Target, a bacterial NIPSNAP domain-containing protein: MKRIAFALVFLTVQAFAAEPPRMLVEIYHIAPGQHTAFLEAIAKYDEANRMAGLPPRQLYVHSDGASWDFLFIQPAETPPDKTAALNAAWEKLGLPSGADFFLSFRQYIASHEDTFVLGPTTAADFLASRKSKKK

Starting binder, a nanobody (VHH): QVQLVESGGGMVQPGGSLRLSCAASGFTFKYRAMSWVRRAPGKGPEWVSVISNKGDSAYYADSVEGRFTISRDNAKNTLYLQMNSLKPEDTALYYCARNHPQSPFGFIDYWGQGTQVTVSS

Here is the predicted structure of the unmutated complex.
Amino acid sequence: MKRIAFALVFLTVQAFAAEPPRMLVEIYHIAPGQHTAFLEAIAKYDEANRMAGLPPRQLYVHSDGASWDFLFIQPAETPPDKTAALNAAWEKLGLPSGADFFLSFRQYIASHEDTFVLGPTTAADFLASRKSKKK
Amino acid sequence: QVQLVESGGGMVQPGGSLRLSCAASGFTFKYRAMSWVRRAPGKGPEWVSVISNKGDSAYYADSVEGRFTISRDNAKNTLYLQMNSLKPEDTALYYCARNHPQSPFGFIDYWGQGTQVTVSS
Repeated sequence: MKRIAFALVFLTVQAFAAEPPRMLVEIYHIAPGQHTAFLEAIAKYDEANRMAGLPPRQLYVHSDGASWDFLFIQPAETPPDKTAALNAAWEKLGLPSGADFFLSFRQYIASHEDTFVLGPTTAADFLASRKSKKK
Repeated sequence: QVQLVESGGGMVQPGGSLRLSCAASGFTFKYRAMSWVRRAPGKGPEWVSVISNKGDSAYYADSVEGRFTISRDNAKNTLYLQMNSLKPEDTALYYCARNHPQSPFGFIDYWGQGTQVTVSS
């Protein structure tokens, strides 16, 4: 009977009232014929992320339902200690930055929506984080 | 703690000029692209201009190109907007804004408090 093993795993995990991380969600409708070029551009910037010790963008590709093409989720802020490395990676890869970055992507995009969210989390964890904040 | 503090707004007649400044602190300014964004009465935010981290590239909304100049002084952690040939439709609250370094669409991850520009006779 393996009751102790299951109990020990879950009893050592206390619900800490940590705030869910703040994330940026970006939803893209891509201009006709530009889907591959857009993803190729994103892949180059994800390589810069890897060089700087940052994760690649989380991509969700439309499967069914609503009409968006790509959804990305990423942290609301880049860690401050990573910004030097990220700038160096862009320069090494010859990637546009600032205004050039902005314009280089507009050609691929028909429309774009952004929003901040808190998560990932669960209903229980979110409720616990609110009670801890009220103490 | 990130802070962006705008100054230099005010009232000016059509055809006049103003120079906006933004003092940045709490982050490494020279590693971040920066923008000016404005909000006219009763309207949503409108992107005005963006400048690269090194200050060697700048872009403008069509409505202000040729009249406005964005610049930065990375030694002083200061962003500027020189506004010339001002029109009544330039009346807005102007925000200093920090671009998210990983958003290809120039998303703003931090906003200042804004400085009011009013163009009227």

The site spans target strands bearing Leu24, Glu26, Tyr28, His112 and Asp114, helices bearing Asn49, Asn87 and Ala99 to Leu103, and nearby loops. The nanobody's CDR1 and CDR2 meet the helices, while CDR3 reaches all three kinds of surface. Residues are numbered sequentially along each chain, not by an antibody scheme. All structures and effects described here are computed from a modelled interface rather than measured.

## Design 1: F105L

With F105L in CDR3, predicted binding is much stronger than for the starting nanobody. Phe105 lies against target Arg106, Ile109 and His112; leucine keeps His112 and meets Tyr28. Binder Gln102 gains contacts with target Gln74 and Leu86, although binder Pro101 leaves target Trp90. The smaller side chain may let the loop seat better. This design becomes the reference.

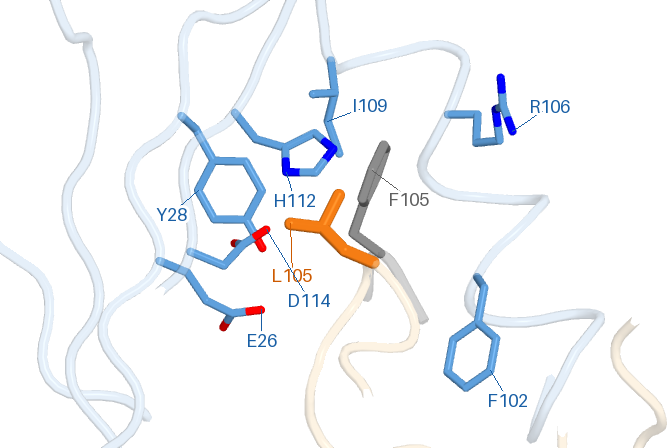
F105L, with the old side chain gray, the new one orange and target residues, including Tyr28, Arg106, Ile109 and His112, blue. Only one of the repeated predictions is pictured each time, with dashes for its possible hydrogen bonds; the text counts only contacts that most of the models share.

## Design 2: Q102R

Q102R in CDR3 is predicted to diminish binding greatly. Gln102 hydrogen-bonds to target Asn49 and Thr78 and, through its backbone, to Arg57 and Gln74. Arginine cannot be placed reliably, and is perhaps too long for this polar network. The reference keeps glutamine.

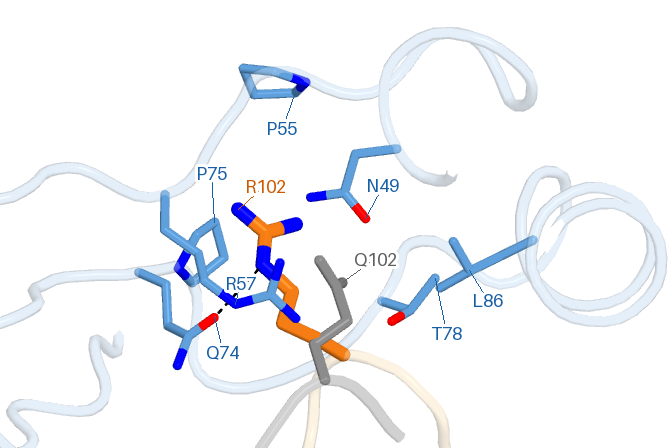
Q102R with target Asn49, Arg57, Gln74 and Thr78.

## Design 3: Y59S

Predicted binding is weaker with Y59S in CDR2, so Tyr59 stays. The tyrosine rests on target Ala99 and Leu103 and hydrogen-bonds to Asp100. Serine retains only the Leu103 contact, probably because its hydroxyl lacks the reach that the ring provides.

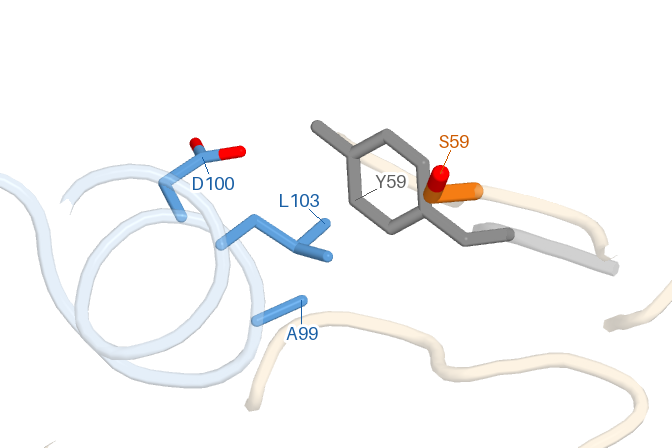
Y59S with target Ala99, Asp100 and Leu103.

## Design 4: P104F

The CDR3 mutation P104F is expected to hurt considerably and is not kept. Pro104 sits against target Phe101 and Phe105. Phenylalanine preserves these contacts and adds Ile42 and Arg57, so the contacts alone do not explain the result. A large, rigid ring may crowd the space.

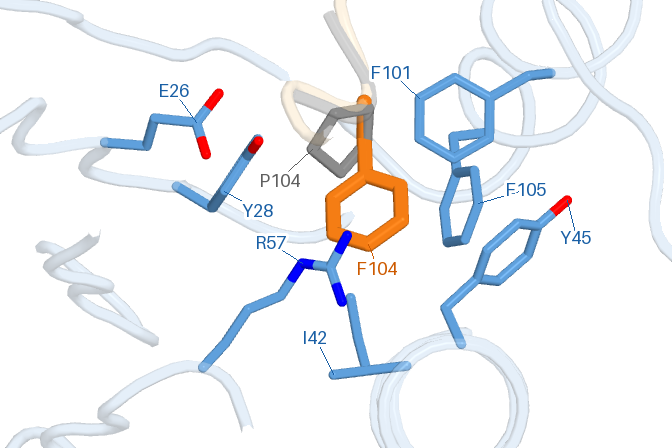
P104F with target Ile42, Arg57, Phe101 and Phe105.

## Design 5: S103N

S103N in CDR3 sharply reduces predicted binding, and the reference stands. Ser103 hydrogen-bonds to Glu26 on a target strand, whereas the placement of asparagine is uncertain. The larger amide may not fit where the hydroxyl does.

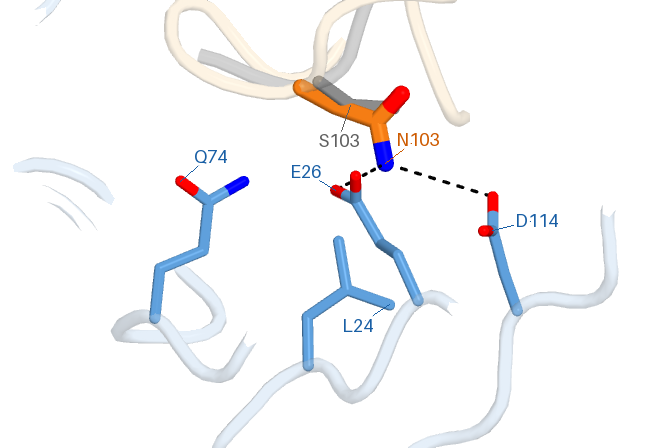
S103N with target Leu24, Glu26, Gln74 and Asp114.

## Design 6: N53Q

N53Q in CDR2 is predicted to boost binding. Glutamine preserves the asparagine's hydrogen bond to target Asn87 and adds one to the Gly98 backbone, plausibly thanks to its extra methylene. Binder Ser52 also gains a bond to the target Ala99 backbone, and binder Leu105 trades target Tyr28 for Phe105 and Arg106. The reference is now F105L/N53Q.

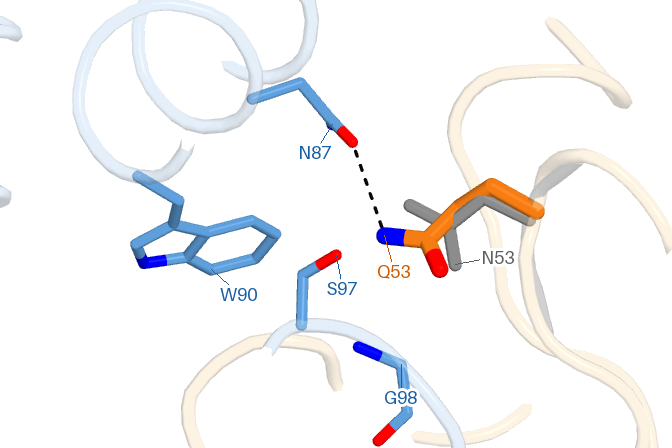
N53Q with target Asn87, Trp90, Ser97 and Gly98.

## Design 7: Q102S

Predicted binding is far weaker with Q102S, which is set aside. Serine has no dependable modelled position, but it is probably too short to bridge target Asn49 and Thr78 and lean on Leu86 as glutamine does. Taken with the arginine variant, this suggests that both length and the amide matter.

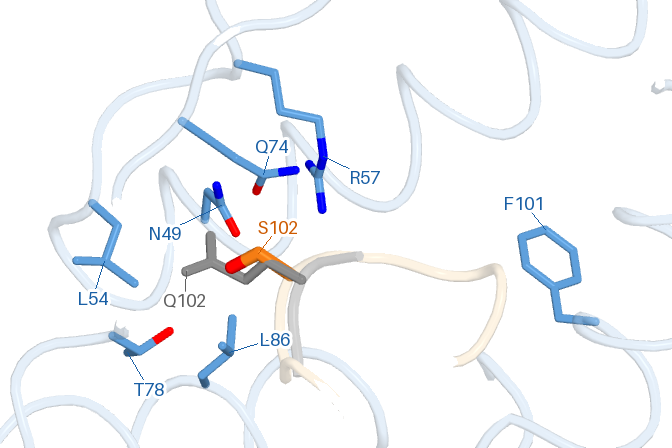
Q102S with target Asn49, Thr78 and Leu86.

## Design 8: Y59S

On the F105L/N53Q background, Y59S again reduces predicted binding. Serine only grazes target Ala99, giving up the tyrosine's Asp100 hydrogen bond and Leu103 packing. The added CDR2 bonds apparently do not make Tyr59 dispensable, and it is retained.

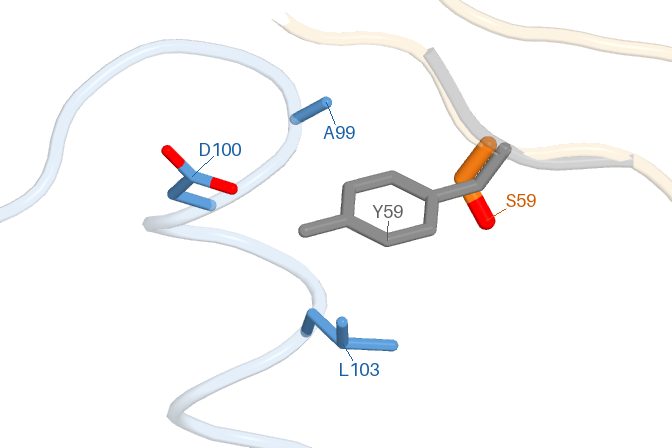
Y59S beside target Ala99, Asp100 and Leu103.

## Design 9: S103Y

S103Y is expected to hurt binding severely and is not carried forward. Tyrosine cannot be positioned with confidence. It has a hydroxyl, but the intervening ring likely prevents it from reproducing the serine's bond to target Glu26.

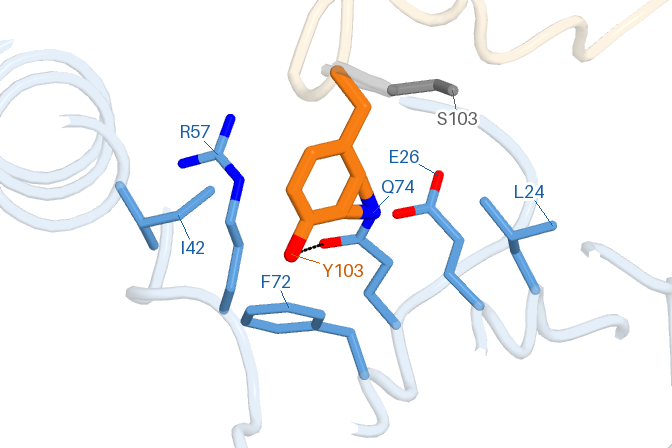
S103Y with target Leu24, Glu26, Phe72 and Gln74.

## Design 10: S103D

With S103D, predicted binding is greatly reduced. Aspartate touches target Leu24 and Glu26 but loses the serine's hydrogen bond and brings negative charge close to Glu26 and Asp114. Binder Ser52 and Gln102 also lose contacts. Repulsion probably compounds a need for a small hydrogen-bond donor, since neutral replacements also fare poorly. Ser103 remains.

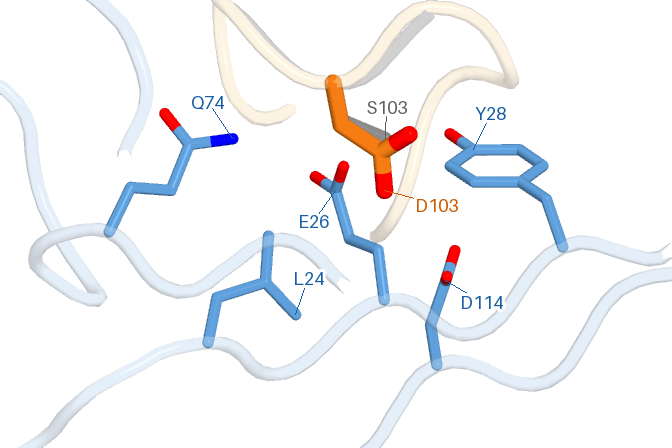
S103D with target Leu24, Glu26 and Asp114.

## Design 11: Q53T

Q53T makes predicted binding much weaker, so the reference keeps Gln53. Threonine only brushes target Asn87, forming neither of the glutamine's hydrogen bonds to Asn87 and Gly98, and binder Ser52 loses its bond to target Ala99. The order of glutamine, asparagine, then threonine suggests that this position rewards an amide with reach.

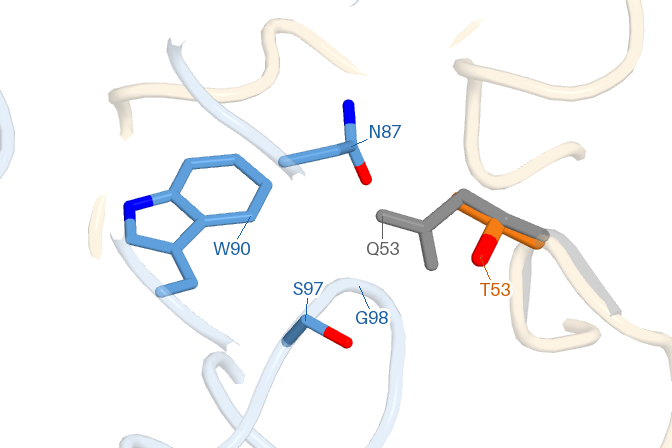
Q53T with target Asn87 and Gly98.

## Design 12: R32K

R32K in CDR1 is predicted to diminish binding markedly, and Arg32 stays. Both side chains are positive and make only glancing contact with target Thr83, which leaves the large effect unexplained locally. In CDR3, binder Gln102 and Leu105 lose packing against target Thr78 and Phe105, respectively, so the cause may be indirect.

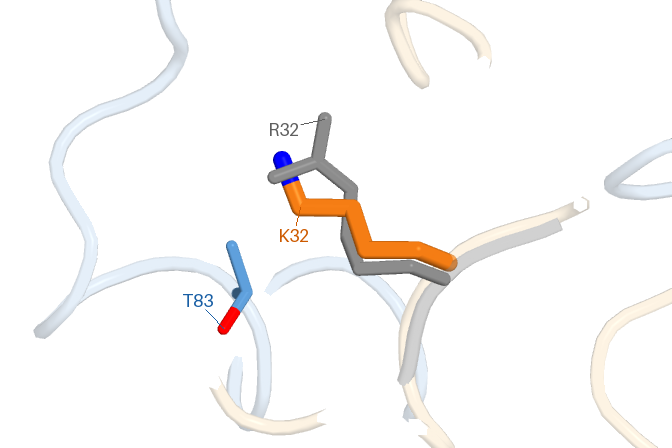
R32K with target Thr83.

## Design 13: Y31S

Y31S in CDR1 is expected to hurt and is not adopted. Tyr31 covers target Thr83 and Ala84. Serine keeps the backbone hydrogen bond to target Asn87 and both touches and bonds to Thr83, but loses Ala84, while binder Gln102 sheds some contacts. The new bond seems not to repay the lost aromatic surface.

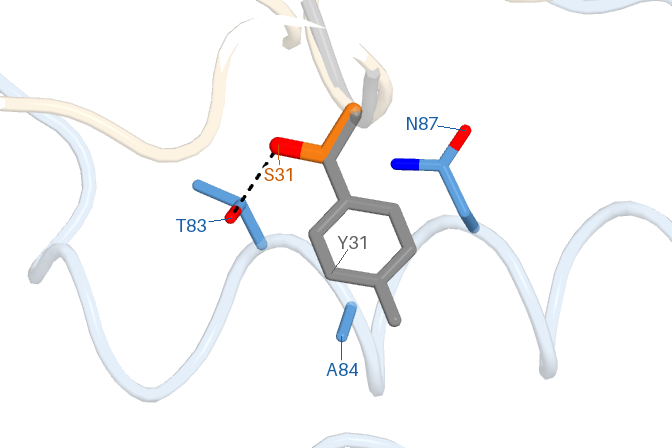
Y31S with target Thr83, Ala84 and Asn87.

## Design 14: P104L

Predicted binding is essentially unchanged by P104L, and the reference retains proline. Leucine keeps target Phe101 and Phe105 and adds Tyr28, Phe38 and Ile42. Meanwhile, binder Gln102 gains a hydrogen bond to target Arg57 but loses those to Gln74 and Thr78. Gains and losses may cancel, with leucine fitting more easily than the bulkier phenylalanine.

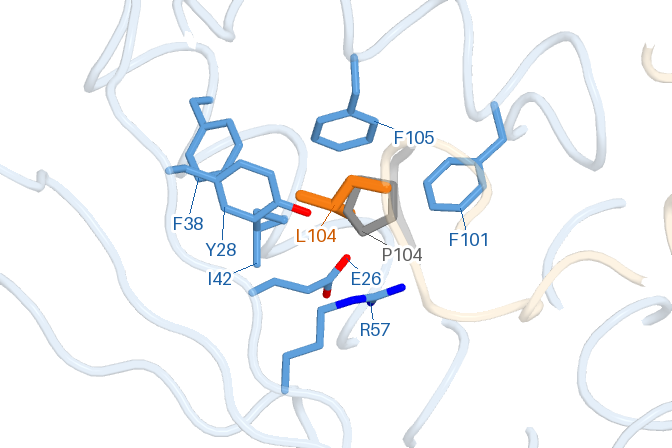
P104L with target Tyr28, Phe38, Ile42, Phe101 and Phe105.

## Design 15: F107A

F107A in CDR3 improves predicted binding. Phe107 contacts target Leu24, Asp114 and Phe116, whereas alanine reaches only Leu24. However, binder His100 now packs against target Ala76, and binder Leu105 moves from target Phe105, Arg106 and Ile109 to Glu26 and Tyr28. Removing the ring may let the loop settle against the strands. The reference becomes F105L/N53Q/F107A.

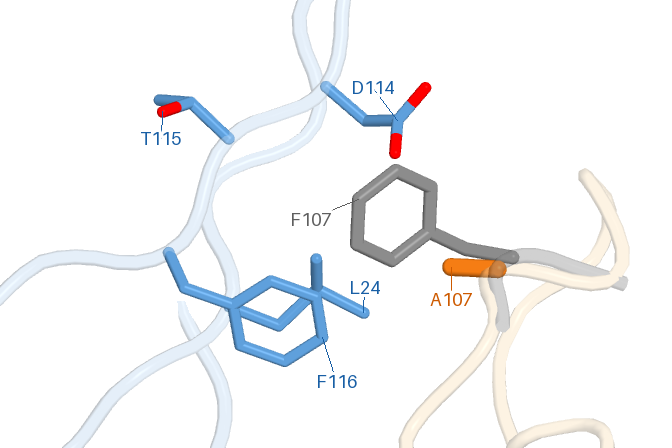
F107A with target Leu24, Asp114 and Phe116.

## Design 16: S57E

With S57E in CDR2, predicted binding is weaker, and serine is kept. Ser57 hydrogen-bonds to target Asp100. Glutamate still touches that residue but replaces the bond with a close pairing of negative charges, the likely source of the penalty.

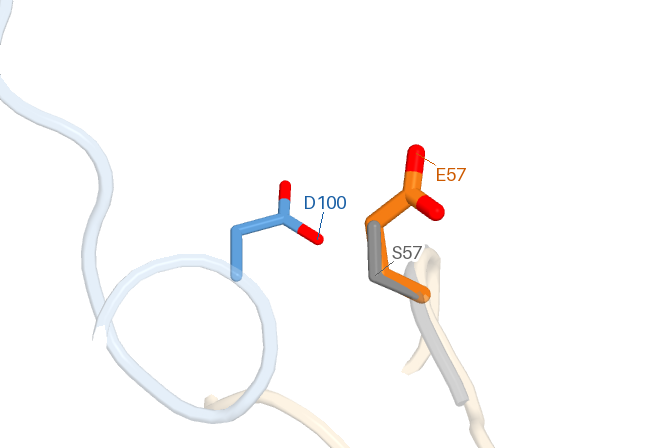
S57E with target Asp100.

## Design 17: A107Y

A107Y is predicted to diminish binding, leaving the reference as it is. Tyrosine extends beyond target Leu24 to Asp114 and Phe116 and hydrogen-bonds to the Asp114 backbone. Yet binder Pro101 loses target Trp90, and binder Leu105 loses target Asp114. As with phenylalanine, a ring here appears to make contacts at its neighbours' expense.

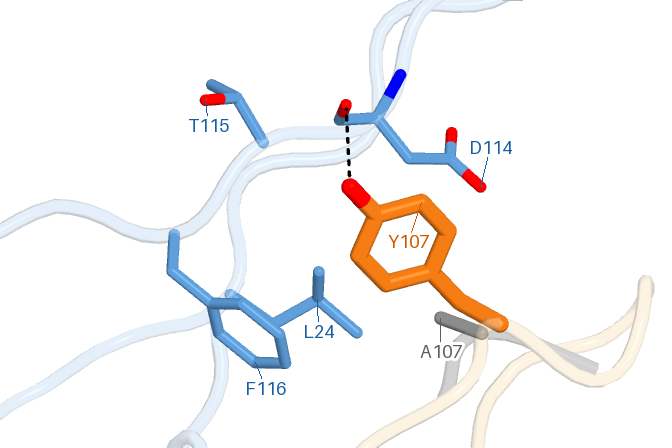
A107Y with target Leu24, Asp114 and Phe116.

## What the predictions favor

The best design overall is F105L/N53Q/F107A, with a confidently modelled interface and much stronger predicted binding than the starting nanobody.

Its sequence: QVQLVESGGGMVQPGGSLRLSCAASGFTFKYRAMSWVRRAPGKGPEWVSVISQKGDSAYYADSVEGRFTISRDNAKNTLYLQMNSLKPEDTALYYCARNHPQSPLGAIDYWGQGTQVTVSS

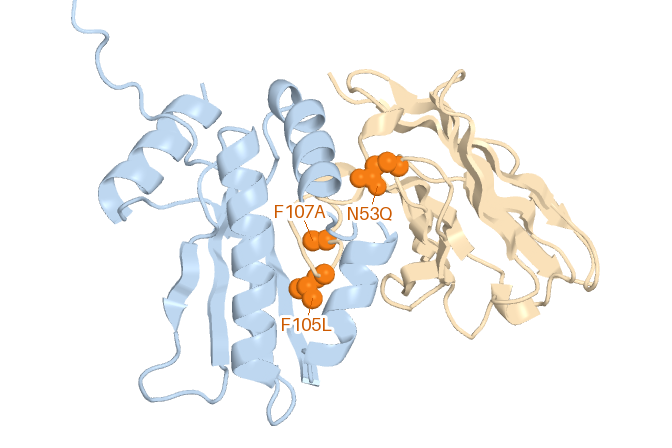
The whole complex, with the target pale blue, the binder pale orange and the F105L/N53Q/F107A side chains as orange spheres.

The predictions favor a closely fitted polar core in CDR3: the Gln102 amide between target Asn49 and Thr78, and the small Ser103 hydroxyl at target Glu26. Around it they prefer modest nonpolar side chains, with proline or leucine at binder position 104, leucine at 105 and alanine at 107. Binder Arg98, His100 and Pro101 also contact the target, but their alternatives are untested.

Along the target helices, the preferred binder has a long amide at position 53 to reach Asn87 and Gly98, serine at 57 and tyrosine at 59 to bond with Asp100, and tyrosine at 31 to cover Thr83 and Ala84. Arginine is favored over lysine at 32, for unclear reasons.

The predictions argue against acidic residues at binder positions 57 and 103, which face target carboxylates, against shorter side chains at 31, 53, 59 and 102, and against arginine at 102 or larger residues at 103. They also disfavor aromatic rings at 104, 105 and 107, where touching more of the target appears to matter less than letting the whole loop fit.